User: Which surface does this nanobody cover on its target, a DUF3194 domain-containing protein from the Asgard group?

Target sequence: MNTMARVTEIGLPQLTEEDIERLTEQCEEEITRFIFQMVPQKSIAELNVVCTLDLSDVLTLDVDLDITQKYDTGHSLDEILEQAAAHGQDWLERRLMEMKNK

Starting nanobody: QVQLQESGGGLVQAGGSLRLSCAASERLSDLIAVGWFRQGPGKEREFAAAIRILIGRTYYADSVKGRFTISRDNDKNTVYLQMNSLKPDDTAVYYCAASKRALGAYIDVEESYDYWGQGTQVTVSS

Predicted complex (target, then binder):
Amino acid sequence: MNTMARVTEIGLPQLTEEDIERLTEQCEEEITRFIFQMVPQKSIAELNVVCTLDLSDVLTLDVDLDITQKYDTGHSLDEILEQAAAHGQDWLERRLMEMKNK
Amino acid sequence: QVQLQESGGGLVQAGGSLRLSCAASERLSDLIAVGWFRQGPGKEREFAAAIRILIGRTYYADSVKGRFTISRDNDKNTVYLQMNSLKPDDTAVYYCAASKRALGAYIDVEESYDYWGQGTQVTVSS
Repeated sequence: MNTMARVTEIGLPQLTEEDIERLTEQCEEEITRFIFQMVPQKSIAELNVVCTLDLSDVLTLDVDLDITQKYDTGHSLDEILEQAAAHGQDWLERRLMEMKNK
Repeated sequence: QVQLQESGGGLVQAGGSLRLSCAASERLSDLIAVGWFRQGPGKEREFAAAIRILIGRTYYADSVKGRFTISRDNDKNTVYLQMNSLKPDDTAVYYCAASKRALGAYIDVEESYDYWGQGTQVTVSS
């Protein structure tokens, strides 16, 4: 039942609270993995990756990313965070389309 | 193929407001993103605003942030661009564009969008 592609009035798959929690955690993991591939992990002092997925009349994703380094490695952190957020968003959209079509 | 039809353009005084509409021939939820691009007289076409349809994330060019708001109405298969505090520099043909492909970080790049409307003229007089 939960994997059946029931489409809401706005064309989204039917999402439970458990689905929202799971997708949110998975999106954060995808973003974090991307960042670790782009920034030397040893250089990272703090990394905050928070996704908030809110379902009301519509589905809304907020992504809050923050990174600080212990030392400069020559990376453009703003560009990397932008790419990381985009990666997570692409992943989530693909997942939603897959659930919608089932 | 997705067909897009813009409306709501016109003549308005500086400081005024207009709302542009972009009606899609398919459900919005079948699209990944809808964006607005604009081309002023003698200028290259430039990004104005976009929304990722399934997740509601919005994006704005620096020149329009705080004045323009993009939104979606899934029931009407329409995306809106609310333009407030209009300036003469906002004078342009406004194009609606859509993508069904993953965009990565390139939400503001014309080549990310495969479907385009014909444009609607917005003229802001001083």

Reply: It covers a helical face running from about Gln83 to Lys100, the neighboring strand around Leu59 and a loop around Gly11. Numbering is sequential along each chain, not by an antibody scheme. All structures and binding outcomes here are computed, not measured.

User: The binder's Asp30 in CDR1 forms a salt bridge with target Lys100. Ile55 in CDR2 rests against target Leu61, Gln89, Leu92 and Glu93. Does D30W+I55Y make the binder less effective?

Reply: Yes, far less, by prediction, and no reliable pose emerges. Tyrosine may be too bulky for that site, though either edit could be responsible. The starting design stays.

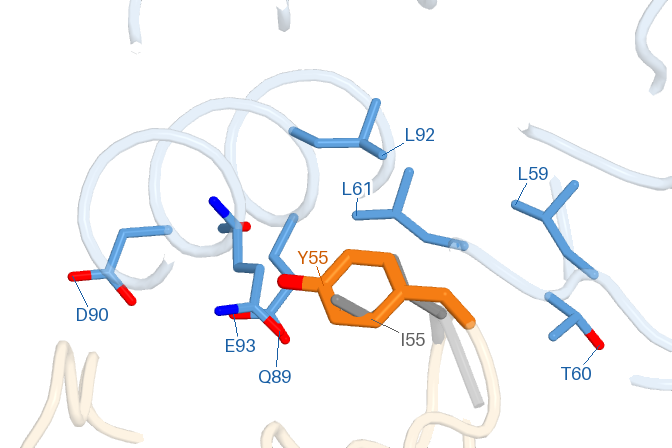
I55Y near target Leu61, Gln89 and Leu92, with the old side chain gray, the new one orange and target residues blue. The close-ups each come from a single predicted structure, whose polar contacts are dashed; the text goes by what most predictions agree on, which may be fewer bonds.

User: Binder Arg27 in CDR1 only grazes target Ile10 and Gly11. Does R27G+I55E, which also replaces Ile55, hold on more tightly?

Reply: Seemingly not; its predicted grip loosens greatly, leaving the pose uncertain. Glutamate would put a charge among leucines and near target Glu93, a plausible cause, although R27G is not tested separately.

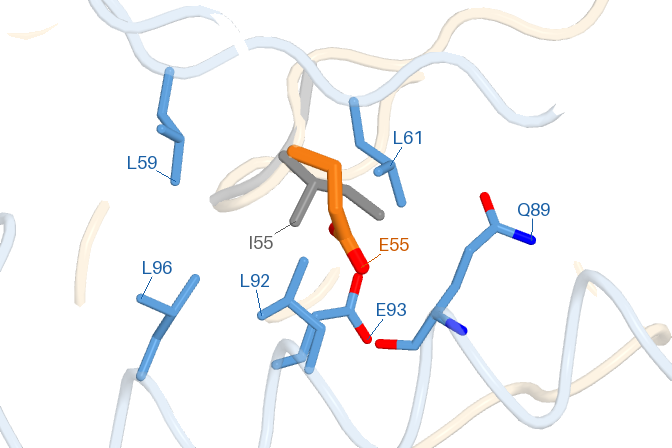
I55E near target Leu61, Leu92 and Glu93.

User: Binder Ala102 in CDR3 touches target Asp90. In what direction, if any, would A102H move binding?

Reply: Predicted binding stays about level. Histidine keeps that contact, reaches target Arg94 and hydrogen-bonds to Glu93, but the additions bring no clear benefit. The starting design remains the best so far.

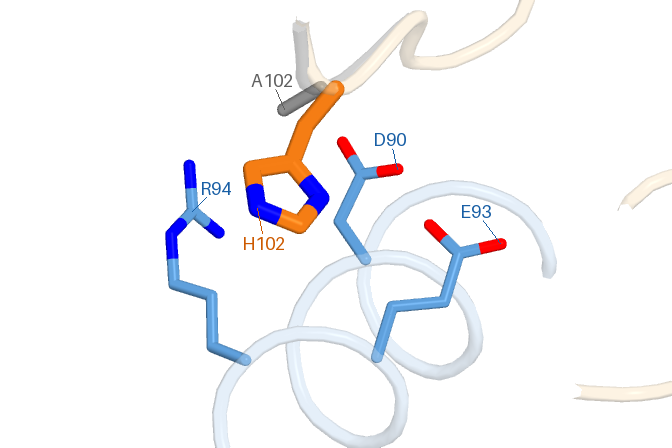
A102H with target Asp90, Glu93 and Arg94.

User: Binder Gly56 in CDR2 just brushes target Leu59, and Asp30 has its bridge to Lys100. Is binding worse or better with D30Y+G56W?

Reply: Better, the prediction says, and this becomes the best design so far. Trp56 lies against target Val58 and Thr60 and makes a backbone hydrogen bond with Leu59. Binder Ile55 loses its backbone bond to Leu61 but gains one to Gln89, along with contacts to Leu59 and Thr60. Tyr30 gives up the bridge and only skims target Met97 and Lys100. Fuller coverage of the strand may explain the gain, but neither edit is isolated.

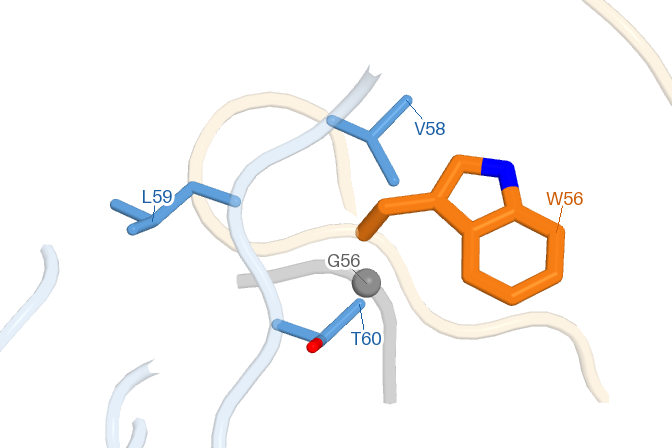
G56W with target Val58, Leu59 and Thr60.

User: Binder Arg52 in CDR2 touches target Gln89 and forms salt bridges with Asp90 and Glu93, while Trp56 covers the strand. I'm worried R52K+W56G might wreck binding. Should I be?

Reply: Yes, binding is predicted to worsen sharply, with no dependable pose. Lysine keeps the charge, but may not span both acids as arginine's broad tip does. The tryptophan goes too, so the causes cannot be separated.

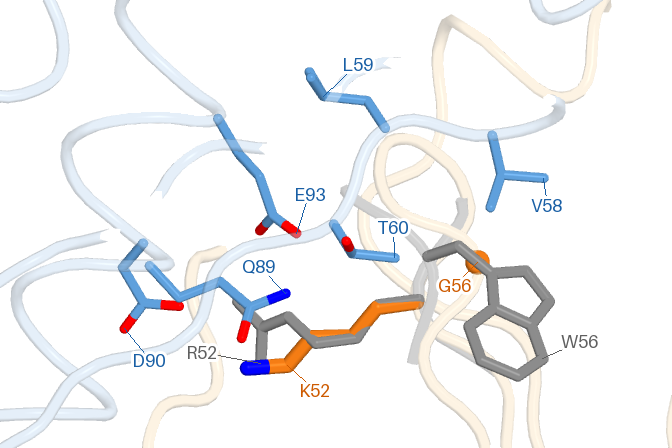
R52K+W56G near target Val58, Thr60, Asp90 and Glu93.

User: Binder Gly104 in CDR3 hydrogen-bonds through its backbone to Asp90, one of Arg52's partners. Does R52Y+G104S render the binder less effective?

Reply: Yes, it is predicted to be much less effective, and its placement is unresolved. Tyrosine cannot form salt bridges, and serine may crowd a close backbone approach. Either could matter.

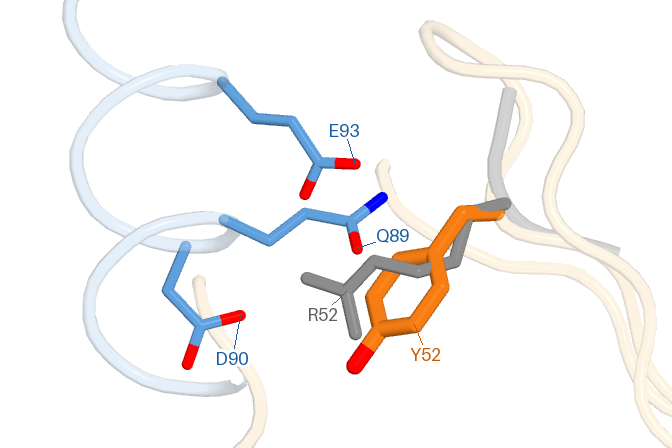
R52Y near target Gln89, Asp90 and Glu93.

User: Binder Ser29 in CDR1 touches target Gly11 and hydrogen-bonds to Lys100. Does the S29D variant hold on more tightly?

Reply: Seemingly yes, as modelled. Aspartate keeps the Gly11 contact and engages Lys100 through both a backbone hydrogen bond and a salt bridge. It likely helps by restoring the charge pairing lost with Asp30. The best design so far now carries S29D+D30Y+G56W.

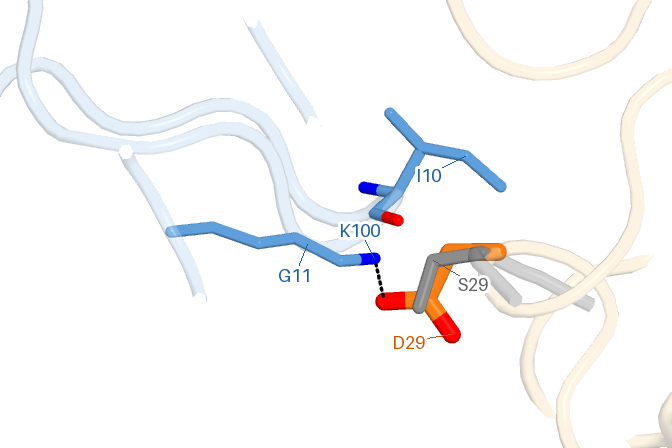
S29D with target Ile10, Gly11 and Lys100.

User: Binder Arg52 and Gly104 both still engage target Asp90. Which way, if any, would R52N+G104L move binding?

Reply: Steeply downward in the prediction, with no trustworthy pose. Asparagine is short and neutral, so it probably cannot replace arginine between the acids, while leucine adds bulk beside the helix. Their shares of the loss are unknown.

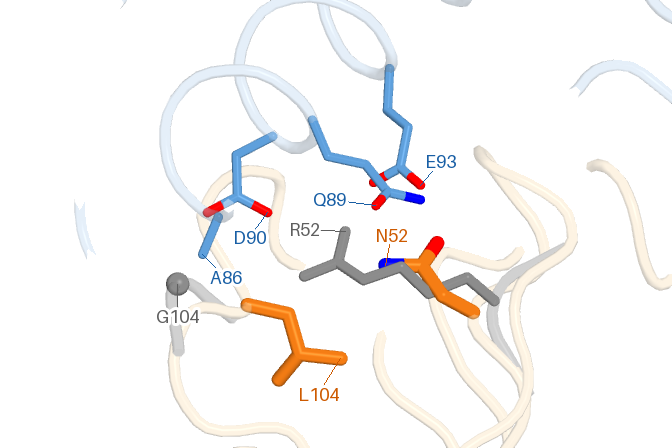
R52N+G104L near target Ala86, Asp90 and Glu93.

User: Binder Leu28 in CDR1 and Ile53 in CDR2 make no lasting target contact. Is binding worse or better with L28F+I53L?

Reply: Worse, as computed. Neither new residue settles against the target, yet binder Asp29 loses its bridge to Lys100, while Leu54 gains contact with target Glu93. These positions may shape the loops that do make contact.

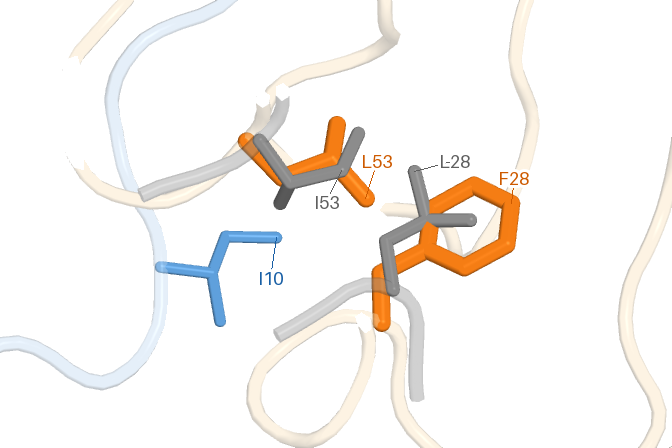
L28F+I53L with target Ile10.

User: Binder Leu54 in CDR2 nestles against target Leu12 and Met97, and Trp56 against Val58 and Thr60. Should I worry that L54R+W56M might wreck binding?

Reply: Yes, a large decline is predicted, and no clear pose forms. Arginine brings charge to a greasy patch, and methionine lacks tryptophan's broad ring. Both are possible causes.

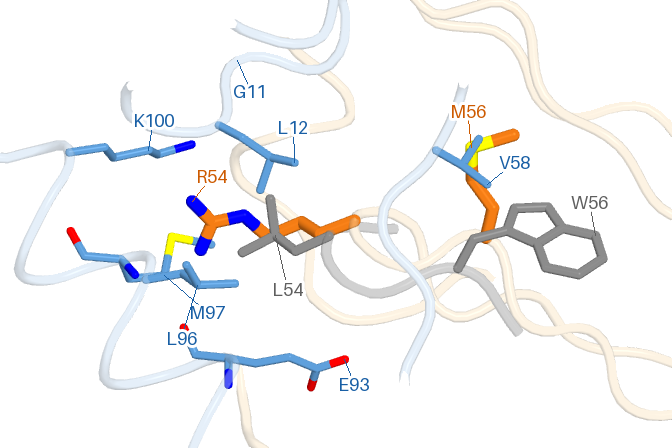
L54R+W56M near target Leu12, Val58 and Met97.

User: Does L28V, at that CDR1 position with no lasting contact, render the binder less effective?

Reply: No, it is predicted to be about equally effective. Valine also stays off the target. Binder Tyr30 gains contact with Lys100 and framework Arg72 bonds to the backbone of target Ile10, while Ala105 leaves target Gln83. These shifts may cancel out, and Leu28 stays.

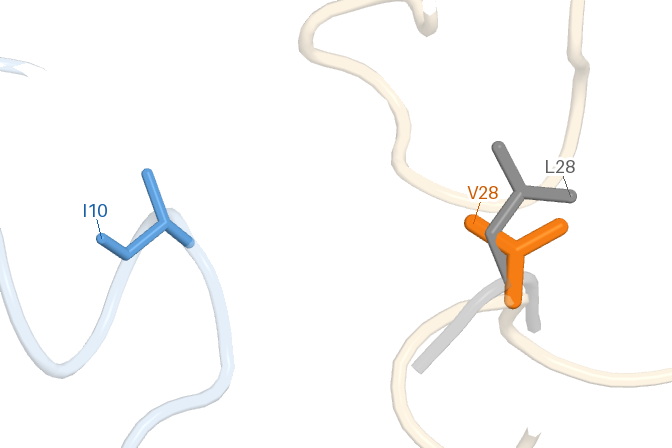
L28V with target Ile10.

User: Binder Arg27 brushes target Gly11, and Ala102 meets Asp90. Does R27H+A102L hold on more tightly?

Reply: Seemingly not; the computed grip is far looser and the pose indeterminate. Leucine may sit poorly against the charged helix surface, though a role for Arg27 cannot be excluded.

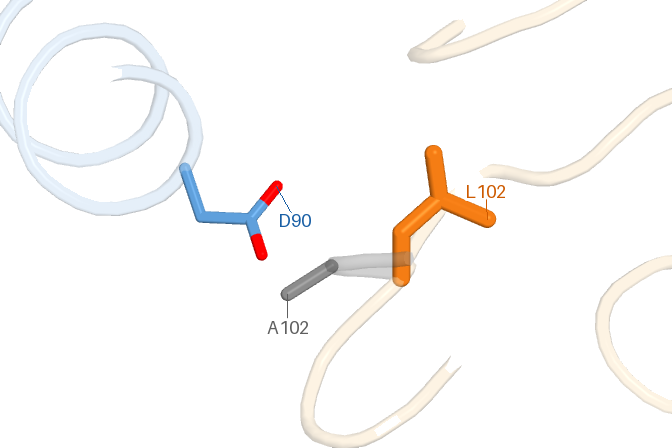
A102L near target Asp90.

User: In what direction, if any, would A102M alone move binding, given that alanine's contact with Asp90?

Reply: Far downward, by prediction. Methionine still touches Asp90 and reaches Arg94, so the contacts alone do not explain the drop. Since histidine is tolerated, size is unlikely to be the whole reason. Methionine may cover charged groups without offering a hydrogen bond in return.

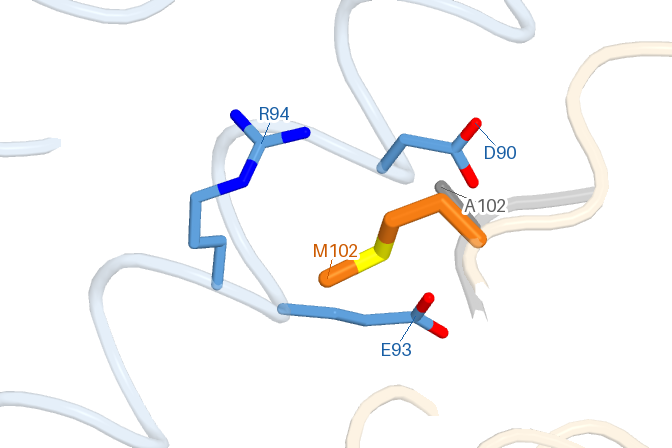
A102M with target Asp90, Glu93 and Arg94.

User: Is binding worse or better with L54Q, where the binder's leucine meets target Leu12 and Met97?

Reply: Much worse in the model, which finds no convincing pose. Glutamine is similar in size but polar, so this single edit suggests that the patch needs a hydrophobic partner.

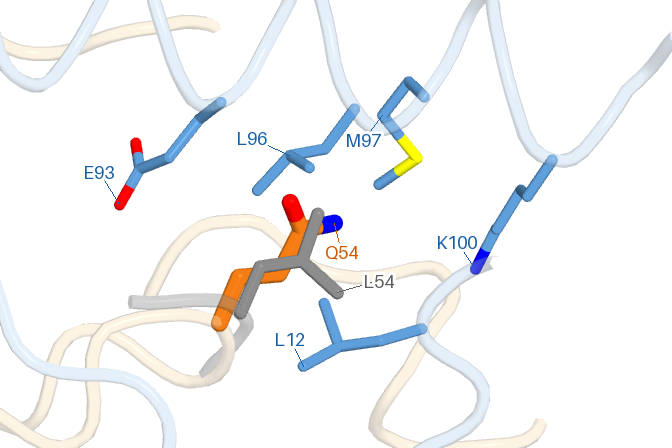
L54Q near target Leu12, Leu96 and Met97.

User: Binder Ile53 has no stable target contact, and Gly104 has its backbone bond to Asp90. I'm worried I53T+G104H might wreck binding. Should I be?

Reply: Yes, predicted binding falls a long way. His104 keeps the bond and touches target Ala86, and Thr53 stays off the target. However, binder Ile32, Leu54 and Ala102 lose their contacts with Glu93, Leu12 and Asp90, respectively. Either edit might be nudging the loops out of position.

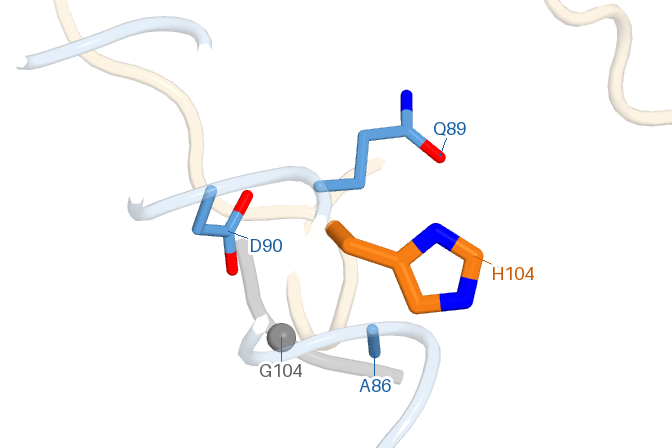
G104H with target Ala86, Gln89 and Asp90.

User: Binder Ile55 now sits between the target's strand, Leu59 to Leu61, and its helix at Gln89, Leu92, Glu93 and Leu96. Does I55S render the binder less effective?

Reply: Yes, drastically so in the prediction, with no settled pose. Small, polar serine probably leaves this largely hydrophobic groove unfilled. Together with the tyrosine and glutamate candidates, this suggests that both shape and hydrophobicity count.

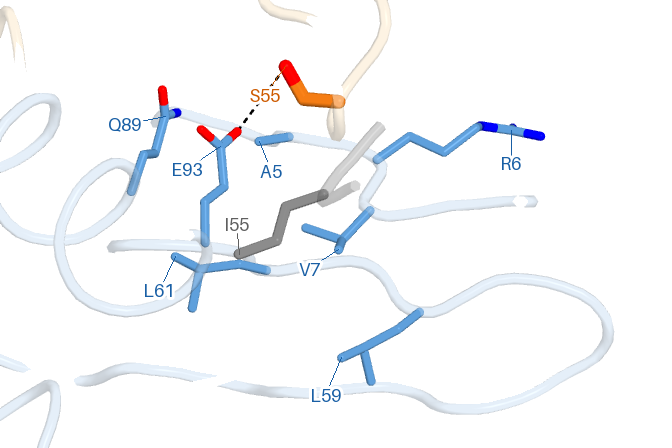
I55S near target Leu59, Leu61, Gln89 and Glu93.

User: Does G104A, at the binder glycine whose backbone bonds to Asp90, hold on more tightly?

Reply: Seemingly not; its predicted grip loosens. The backbone bond survives, so the contacts leave the loss unexplained. Even a methyl group may crowd the helix or disfavor the loop's shape, which would fit the poor results of all the other candidates replacing this glycine.

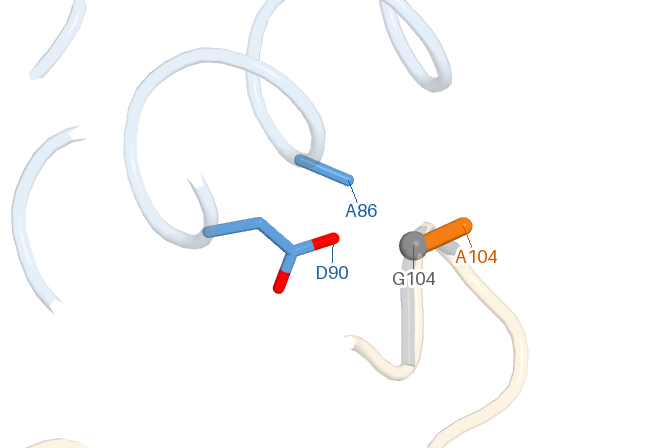
G104A with target Ala86 and Asp90.

User: Which design is best overall?

Reply: The one carrying S29D+D30Y+G56W. It is predicted to bind better than the start, and its interface is modelled with confidence.

Final sequence: QVQLQESGGGLVQAGGSLRLSCAASERLDYLIAVGWFRQGPGKEREFAAAIRILIWRTYYADSVKGRFTISRDNDKNTVYLQMNSLKPDDTAVYYCAASKRALGAYIDVEESYDYWGQGTQVTVSS

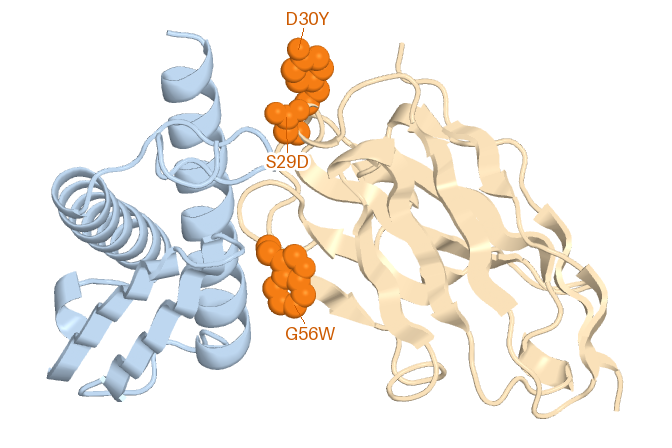
The final complex, with the target pale blue, the binder pale orange and side chains that differ from the start as orange spheres.

User: What does this target want from a binder?

Reply: The predictions favor a hydrophobic CDR2 center, with Leu54 against target Leu12 and Met97, and Ile55 filling the groove between strand and helix. Beside them, they favor Trp56 over target Val58 and Thr60, although its gain comes paired with Tyr30.

Around that center, they favor complementary charges: binder Asp29 for target Lys100, and Arg52 for target Asp90 and Glu93, though Arg52 is only ever replaced alongside another edit. In CDR3, they prefer glycine at 104, whose backbone meets Asp90, and alanine or histidine at 102.

They disfavor polar replacements at 54 and 55, large hydrophobic side chains at 102 and any of the side chains tried at 104. Binder positions 28 and 53 also call for care, since editing them together lowers predicted binding even though neither has a lasting target contact.